The target is a Type I restriction enzyme HsdR N-terminal domain-containing protein from Bacteroidales.

Target sequence: MSELNLPHYQAKTKINDGKPFIFDNWRNRFVALTPEEWVRQHFMHFLVTHMHYPDGRMATEHTVMLNGMKKRADAVIFNQQGIPVAIIECKAPHIPLDQKVFDQVAVYCRQMGVGTFFLTNGMEHYACRIDTTAQRYKFLSKLPDYVEL

Starting binder sequence: QEREKRRLLFKLRNLKNRLERIREFERESKKGGKKRAFGFEEDEEDLEELVREYVRALKEFKELLKQ

Here is the predicted structure of the unmutated complex.
């Protein structure tokens, strides 16, 4: 796996039938180790260890109900009341994060009724706020701590 | 000392990337001429704060290099 622009994280990995697996701390099981999953585990661990995010307030592959329909998010962050308040979108390290990608995540975030999204490819990291009144999103000046969500 | 340098480099790299992304999105918005119903919009005050953060971090890093 390529080296990321994130603090080192000693993730649990194993090989099963010649295929690599990584332990997903949030689903509490091994999943296929892909470049995207490598990024997801490192970025979410960074949030926990450096930005004061409680790991019990985060989930991977989470289904959210919106207007009676199920919507799936790659990763979700919940507030102290258990309400989804942010989503995390991860890409493999070589995938460029252009405006089209930001626009797609922002539309999805708005559809889910979530006010903040993170977008990372493990090399670049962004947080954006959705302003539903003005129908726009903007970059936050820094990655927020949990209490700022 | 080495931990502090790594922390500052991480911060500087992230601030620089964010500034470059904002400028890129501004250029794309000016090409249109028609406003989108939903999309990126820069706040000038937020951009100025980001620049100040970058300059501050750069000064701090330069001070560490003198040690």
């Amino acid at each position: 796996m390529s080296e990321l622009n994130l603090p080192h994280y000693q993730a649990k990995t194993k090989i099963n039938d010649g295929k690599p697996f990584i332990f997903d701390n949030w689903r509490n099981r091994f999943v296929a180790l892909t470049p995207e999953e490598w990024v997801r585990q490192h970025f979410m661990h960074f949030l926990v260890t450096h930005m004061h995010y409680p790991d019990g307030r985060m989930a991977t592959e989470h289904t959210v109900m919106l207007n009676g329909m199920k919507k799936r998010a790659d990763a979700v962050i919940f507030n102290q009341q258990g309400i989804p308040v942010a989503i995390i979108e991860c890409k493999a390290p070589h995938i460029p994060l252009d405006q089209k990608v930001f626009d797609q995540v922002a539309v999805y975030c708005r559809q889910m009724g979530v006010g903040t999204f993170f977008l990372t490819n493990g090399m670049e990291h962004y947080a954006c706020r959705i302003d539903t009144t003005a129908q726009r999103y903007k970059f936050l000046s820094k990655l927020p701590d949990y209490v700022e969500l | 000392q080495e931990r502090e340098k790594r922390r500052l480099l991480f911060k500087l790299r992230n601030l620089k990337n964010r500034l470059e992304r904002i400028r890129e999105f501004e250029r794309e918005s000016k090409k249109g001429g028609k406003k989108r119903a939903f999309g990126f919009e820069e706040d000038e005050e937020d951009l100025e704060e980001l620049v100040r953060e970058y300059v501050r971090a750069l000064k701090e890093f330069k001070e560490l290099l003198k040690q």

All structures and outcomes described here were computed rather than measured, so every effect on binding is a prediction.

## Design 1: R21->L, F38->T, E41->Y

Mutating the starting binder with R21->L, F38->T and E41->Y gave a design that ranked worse. No reliable complex was predicted, so only the old contacts offer clues. R21, in the binder's first helix, had hydrogen-bonded to the target's L97 backbone and Y126 and paired with E124. In the binder's loop, F38 had nestled among target residues including A106, V107 and I130, while E41 formed a salt bridge with R136. Losing either charge or the large ring could have been responsible.

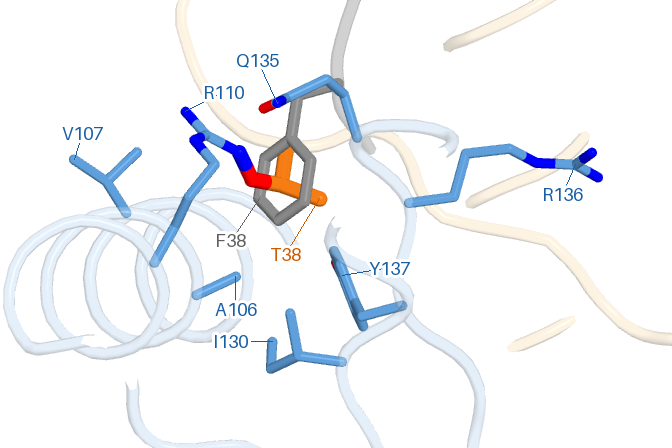
F38->T near target A106, V107, R110, I130 and Q135 to Y137, with the old side chain in gray, the new one in orange and target residues in blue. Only one of the repeated predictions is pictured each time, with dashes for its possible hydrogen bonds; the description keeps to bonds found in a majority of the models.

## Design 2: N17->F, F25->H, A37->N

Combining N17->F, F25->H and A37->N also ranked worse than the start, and the binder's placement became uncertain. In the first helix, N17 had rested against target E124, and F25 against D98, Q99, F102 and F139. Loop residue A37 only grazed target Q135. A polar histidine may suit that partly aromatic site less well than phenylalanine, but the mutations were not tested separately.

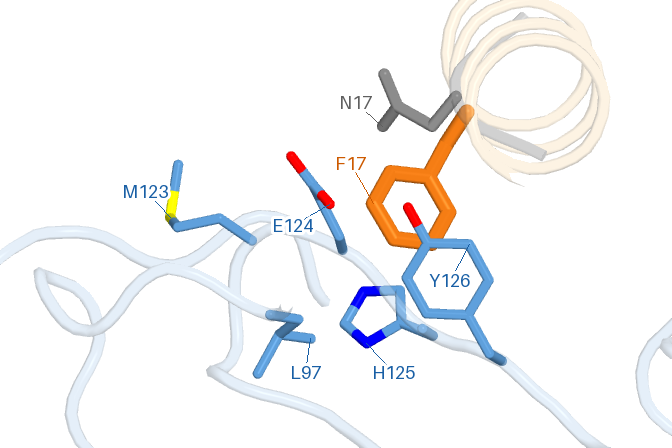
N17->F, laid onto the earlier design's pose, near target L97 and M123 to Y126.

## Design 3: R21->I, E41->K, L50->I

With R21->I, E41->K and L50->I, the design ranked worse, and the starting binder remained the working design. Again no dependable pose emerged. An isoleucine side chain cannot supply the hydrogen bonds of R21, and lysine at 41 would put a positive charge near target R136. L50, in the binder's second helix, had lain against target S141. Any of these changes may have contributed.

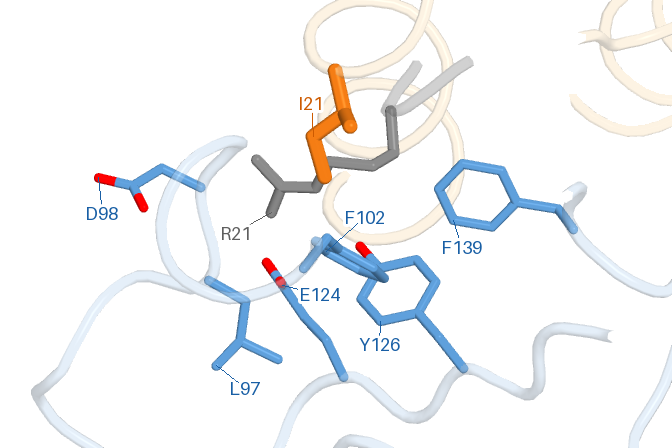
R21->I near target L97, D98, F102, E124, Y126 and F139.

## Design 4: E42->Q

The single mutation E42->Q ranked far better and became the working design. The binder's loop residue E42 had made no lasting contact, whereas Q42 lay against target K138 and F139 and hydrogen-bonded to the F139 backbone. Glutamine has nearly the shape of glutamate, but its amide can donate hydrogen bonds as well as accept them. That probably helped fasten the loop along this target strand, although binder R21 lost contact with target F102.

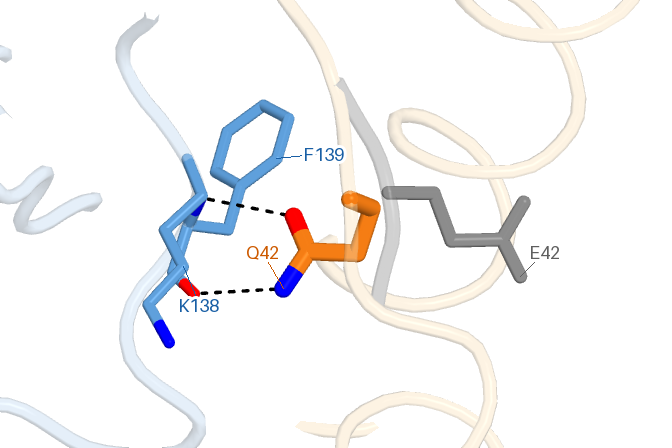
E42->Q beside target K138 and F139.

## Design 5: Q42->I

Q42->I ranked far worse, so glutamine stayed. I42 kept neither the packing on target K138 and F139 nor the bond to the F139 backbone. New contacts elsewhere, including binder F25 with target Y137, did not compensate. Since neither glutamate nor isoleucine engaged the strand, the amide itself seems to have mattered.

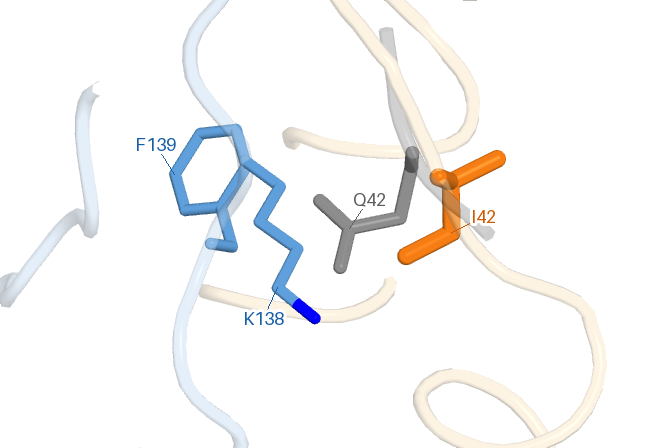
Q42->I beside target K138 and F139.

## Design 6: R21->K

Next came R21->K, which ranked better and was carried forward with Q42. Lysine kept the hydrogen bond to the target's L97 backbone, the salt bridge with E124 and the packing on Y126 and F139, giving up the hydrogen bond to Y126. Farther along the helix, binder F10 traded target H125 for P7, N14 bonded to target N5, and N17 lost its contacts with E124 and Y126. The slimmer side chain may have let the helix settle differently while preserving the charge.

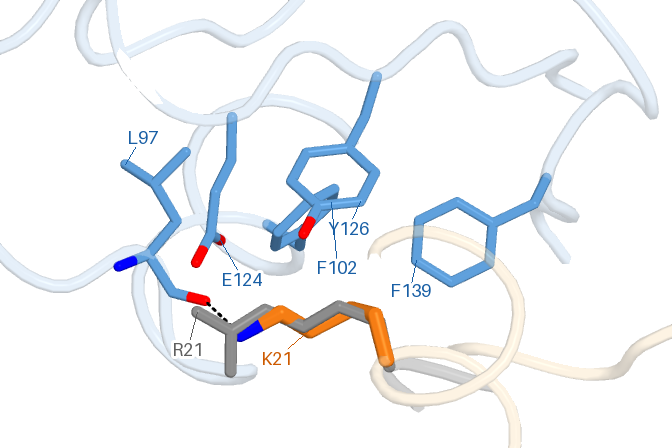
R21->K among target L97, F102, E124, Y126 and F139.

## Design 7: R7->M

R7->M ranked about level with the working design and was not kept. Near the start of the first helix, R7 had no persistent partner, while M7 reached target H50. Binder F10 also regained target H125, and D43 lost its packing on K138. The added contact at the edge of the interface brought no evident benefit.

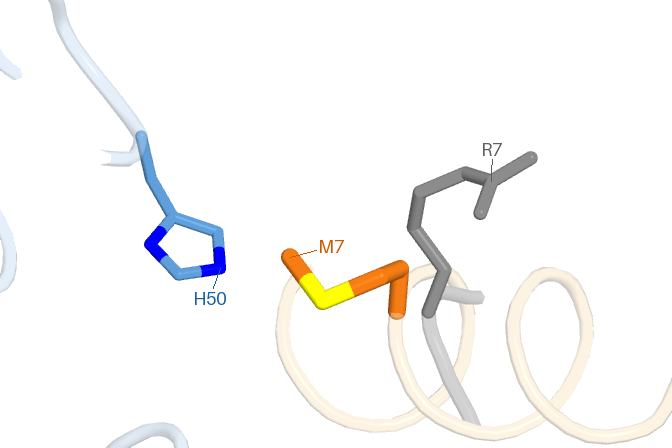
R7->M beside target H50.

## Design 8: R36->L

The ranking was essentially unchanged by R36->L, and arginine was retained. This binder loop residue had formed a salt bridge with target D103. Leucine instead leaned on Q99 and D103, and the backbone of binder A37 and F38 hydrogen-bonded to D103. The target's aspartate thus found other partners, which may explain why the bridge was dispensable.

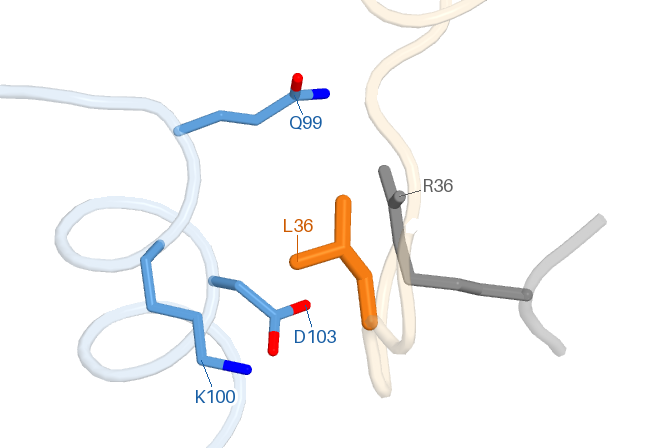
R36->L near target Q99, K100 and D103, with the old binder laid onto the new pose.

## Design 9: R7->M, N14->V, S29->V

Together, R7->M, N14->V and S29->V ranked worse than the working design. All lay in the first helix. M7 touched target P7 and H50, and position 29 only brushed Q99 with either side chain. N14 had hydrogen-bonded to target N5, whereas V14 made just a glancing contact with H125. Because R7->M alone had been neutral, suspicion fell on the valines.

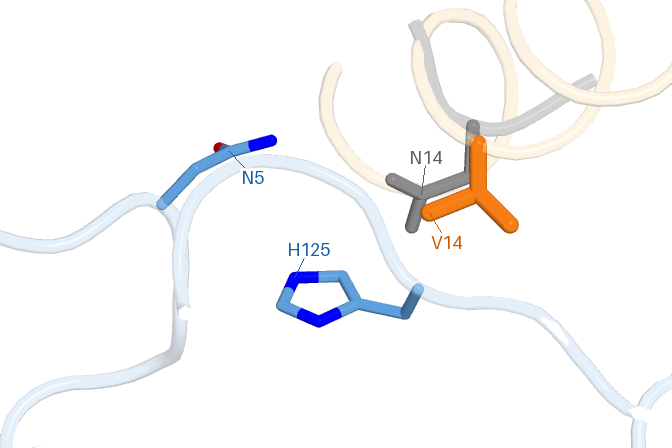
N14->V near target N5 and H125.

## Design 10: R18->I

On its own, R18->I ranked far worse, and no convincing complex was predicted. R18 had extended from the first helix to pack on target Y126 and hydrogen-bond to the S141 backbone. Isoleucine lacks that polar reach and also branches close to the backbone, where its bulk might have crowded the target. Without a reliable pose, these explanations could not be separated.

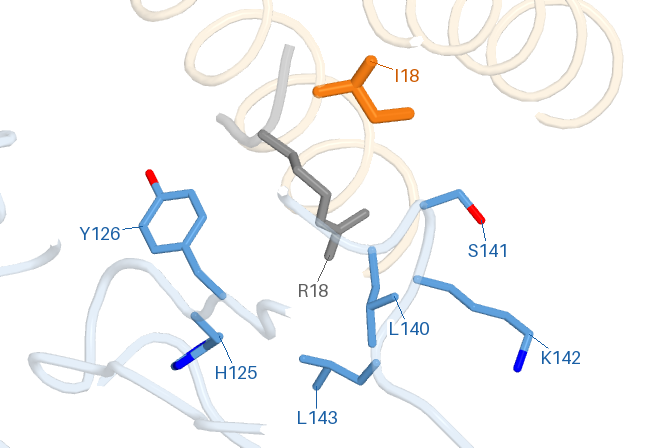
R18->I, laid onto the earlier design's pose, near target H125, Y126 and L140 to L143.

## Design 11: K11->D

K11->D ranked much the same as the working design and was set aside. Neither side chain at this first-helix position held a contact with the target, which probably explains why reversing the charge mattered so little. Elsewhere, Q42 gained packing on target K138 as D43 lost it.

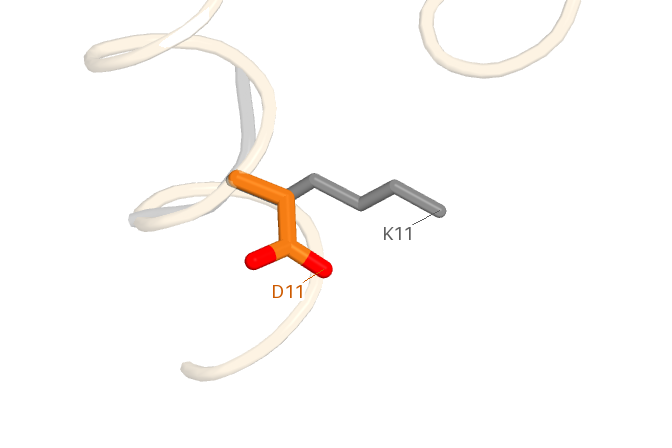
K11->D, with no target residue close enough to be drawn.

## Design 12: N14->V

Tested alone, N14->V ranked far worse. Valine again lost the hydrogen bond to target N5 and scarcely reached H125. The neighbors shifted too: binder F10, R13 and R18 lost their packing on target P7, N5 and Y126, respectively, while F10 and N17 gained other contacts. Valine's branched shape, which is less favorable in helices, may have disturbed how this stretch sat. The contacts did not explain why the setback was smaller in design 9.

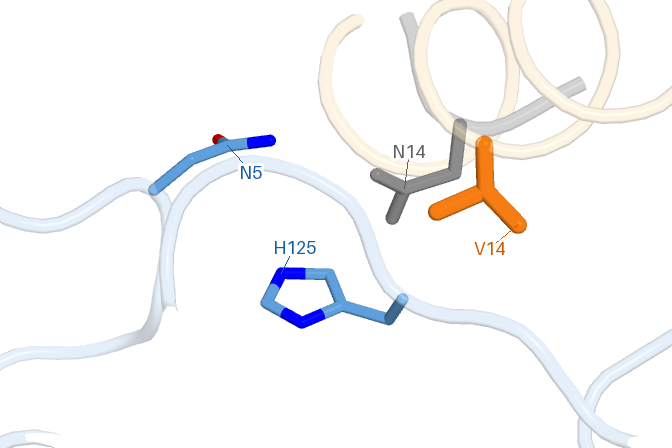
N14->V beside target N5 and H125.

## Design 13: K21->L, F25->Y, S29->A

The first-helix mutations K21->L, F25->Y and S29->A ranked far worse, leaving the binder without a trustworthy pose. Leucine could not reproduce the bonds from K21 to target L97 and E124. Tyrosine added a hydroxyl to a ring that had packed near target F102 and F139, while S29 had hardly met Q99. Every design with a nonpolar residue at 21 had lost ground, though always in the company of other mutations.

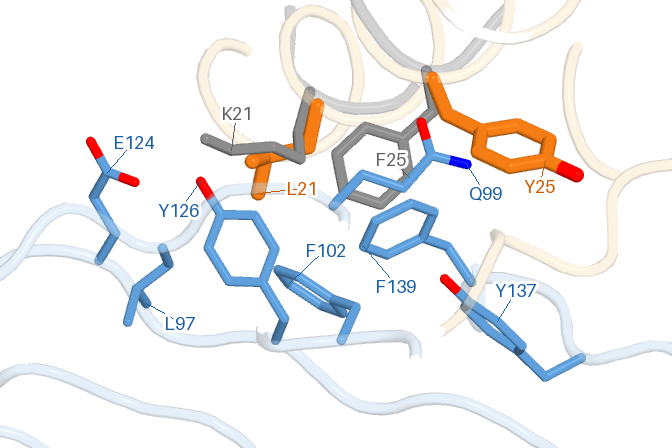
K21->L and F25->Y, laid onto the earlier design's pose, near target L97, Q99, F102, E124, Y126, Y137 and F139.

## Design 14: K11->D, R18->A, E44->Q

The combination of K11->D, R18->A and E44->Q ranked better, and all three joined Q42 and K21 in the working design. A18 packed on target F139, replacing arginine's contacts with Y126 and S141. D11 skimmed target S141 and K142, and second-helix position 44 remained without a steady partner. Binder F10 moved from target N5 and P7 to H125 and L143, and N14 exchanged its bond to N5 for packing on H125.

No single mutation could be credited, although K11->D alone had been neutral. Evidently the hydrogen bonds of R18 and N14 were not essential. The earlier setbacks with isoleucine and valine may therefore have owed more to their branched shapes.

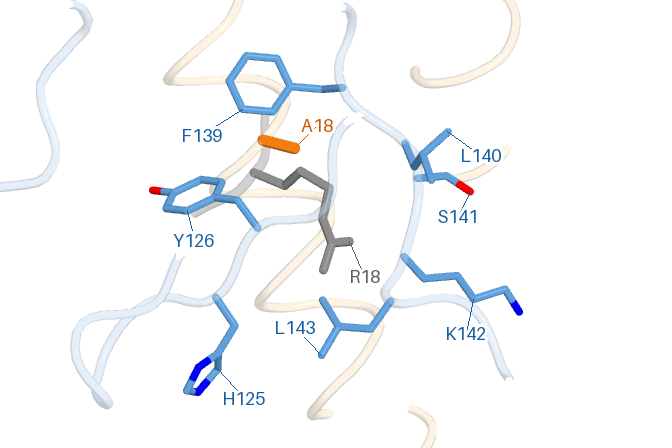
R18->A near target H125, Y126 and F139 to L143.

## Design 15: I22->S

I22->S ranked worse than the new working design. Both side chains reached target F139 from the first helix, but small, polar serine probably covered the ring less well than isoleucine. Binder D43 also lost its salt bridge with target R136.

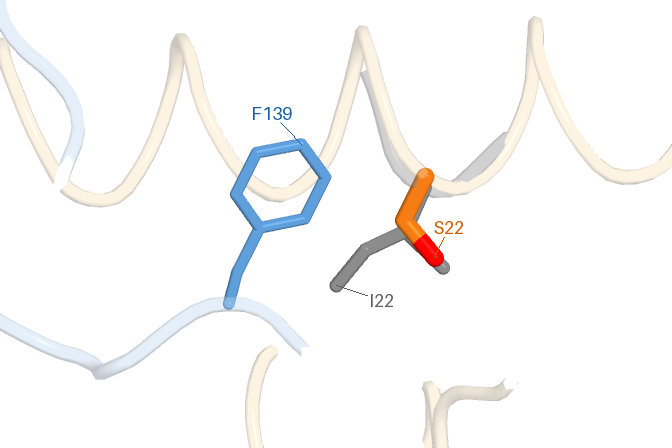
I22->S beside target F139.

## Design 16: F40->V

A worse ranking followed F40->V as well. Valine still touched target Y137 and F139 from the binder's loop, but offered less surface and no aromatic ring, a likely reason for the decline. Binder F38 and E41 gained some packing, while D43 lost its bridge to target R136 and D46 its packing on K138.

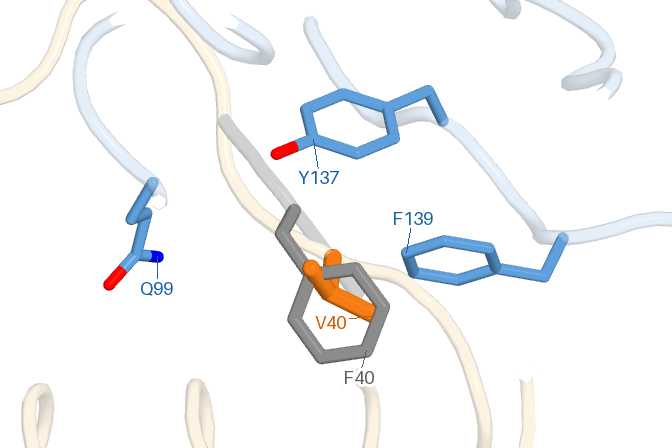
F40->V near target Q99, Y137 and F139.

## Design 17: A57->M

A57->M left the ranking about where it was and was not adopted. Neither residue at this second-helix position engaged the target consistently, so the longer side chain apparently had little to offer. Binder E53 lost its hydrogen bond to target S141 without an obvious penalty.

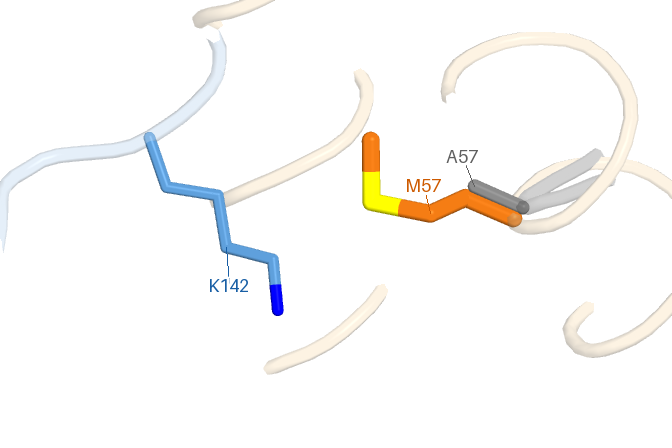
A57->M near target K142.

## Design 18: L15->A, L19->I, K31->A

Introducing L15->A, L19->I and K31->A into the first helix produced a design that ranked worse. A15 kept leucine's contact with target S141 and added a backbone hydrogen bond to it, while positions 19 and 31 had no regular target partner before or after. Binder N14 lost contact with target H125 and F38 with V107, though K21 and E53 gained packing. These mixed changes did not clearly explain the result.

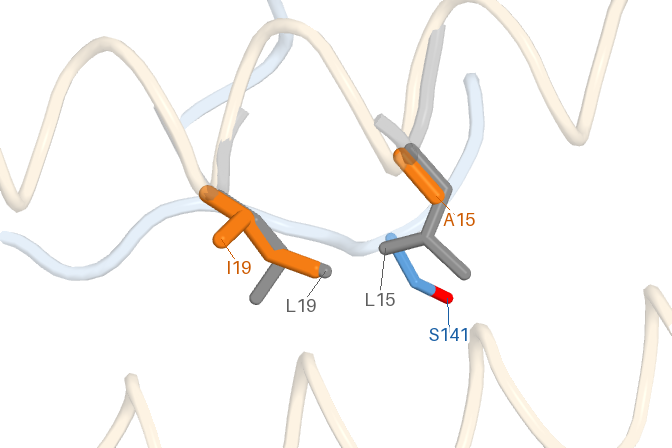
L15->A and L19->I near target S141.

## What the predictions favored

The best design overall was design 14, carrying K11->D, R18->A, R21->K, E42->Q and E44->Q. It ranked far better than the start, and its interface was predicted with confidence.

Final binder sequence: QEREKRRLLFDLRNLKNALEKIREFERESKKGGKKRAFGFEQDQEDLEELVREYVRALKEFKELLKQ

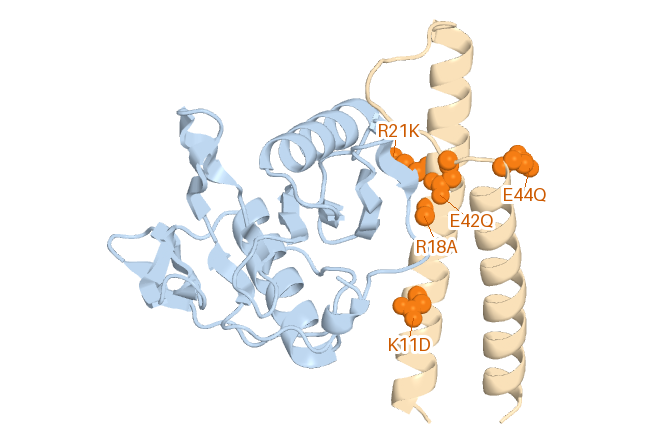
The whole final complex, with the target in pale blue, the binder in pale orange and the side chains that differ from the start as orange spheres.

The predictions favored a binder whose loop ran along the target strand from Q135 to F139. Binder G39 and E41 paired with it through their backbones, and glutamine at 42, which clearly outranked glutamate and isoleucine, bonded to the F139 backbone. D43 and D46 supplied negative charges for target R136 and K138.

Target F139 was the center of the packing, met by binder A18, K21, I22, F25, F40 and Q42. Here the models preferred a sizable hydrophobic residue at 22 and an aromatic ring at 40. Position 21 did best with lysine, which could lie along the target's rings and still bond to the L97 backbone. Binder F10, near target F46, H125 and L143, and F38, near A106, V107 and I130, provided further aromatic packing, though neither they nor F25 were tested alone.

The predictions argued against valine at 14, isoleucine at 18 or 42, and smaller side chains at 22 or 40, and less firmly against a nonpolar residue at 21. The substitutions tried singly at 7, 11, 36 and 57 made little difference, so the expected affinity seemed to rest mainly on the fit around the target's F139 strand and the seating of the binder's first helix.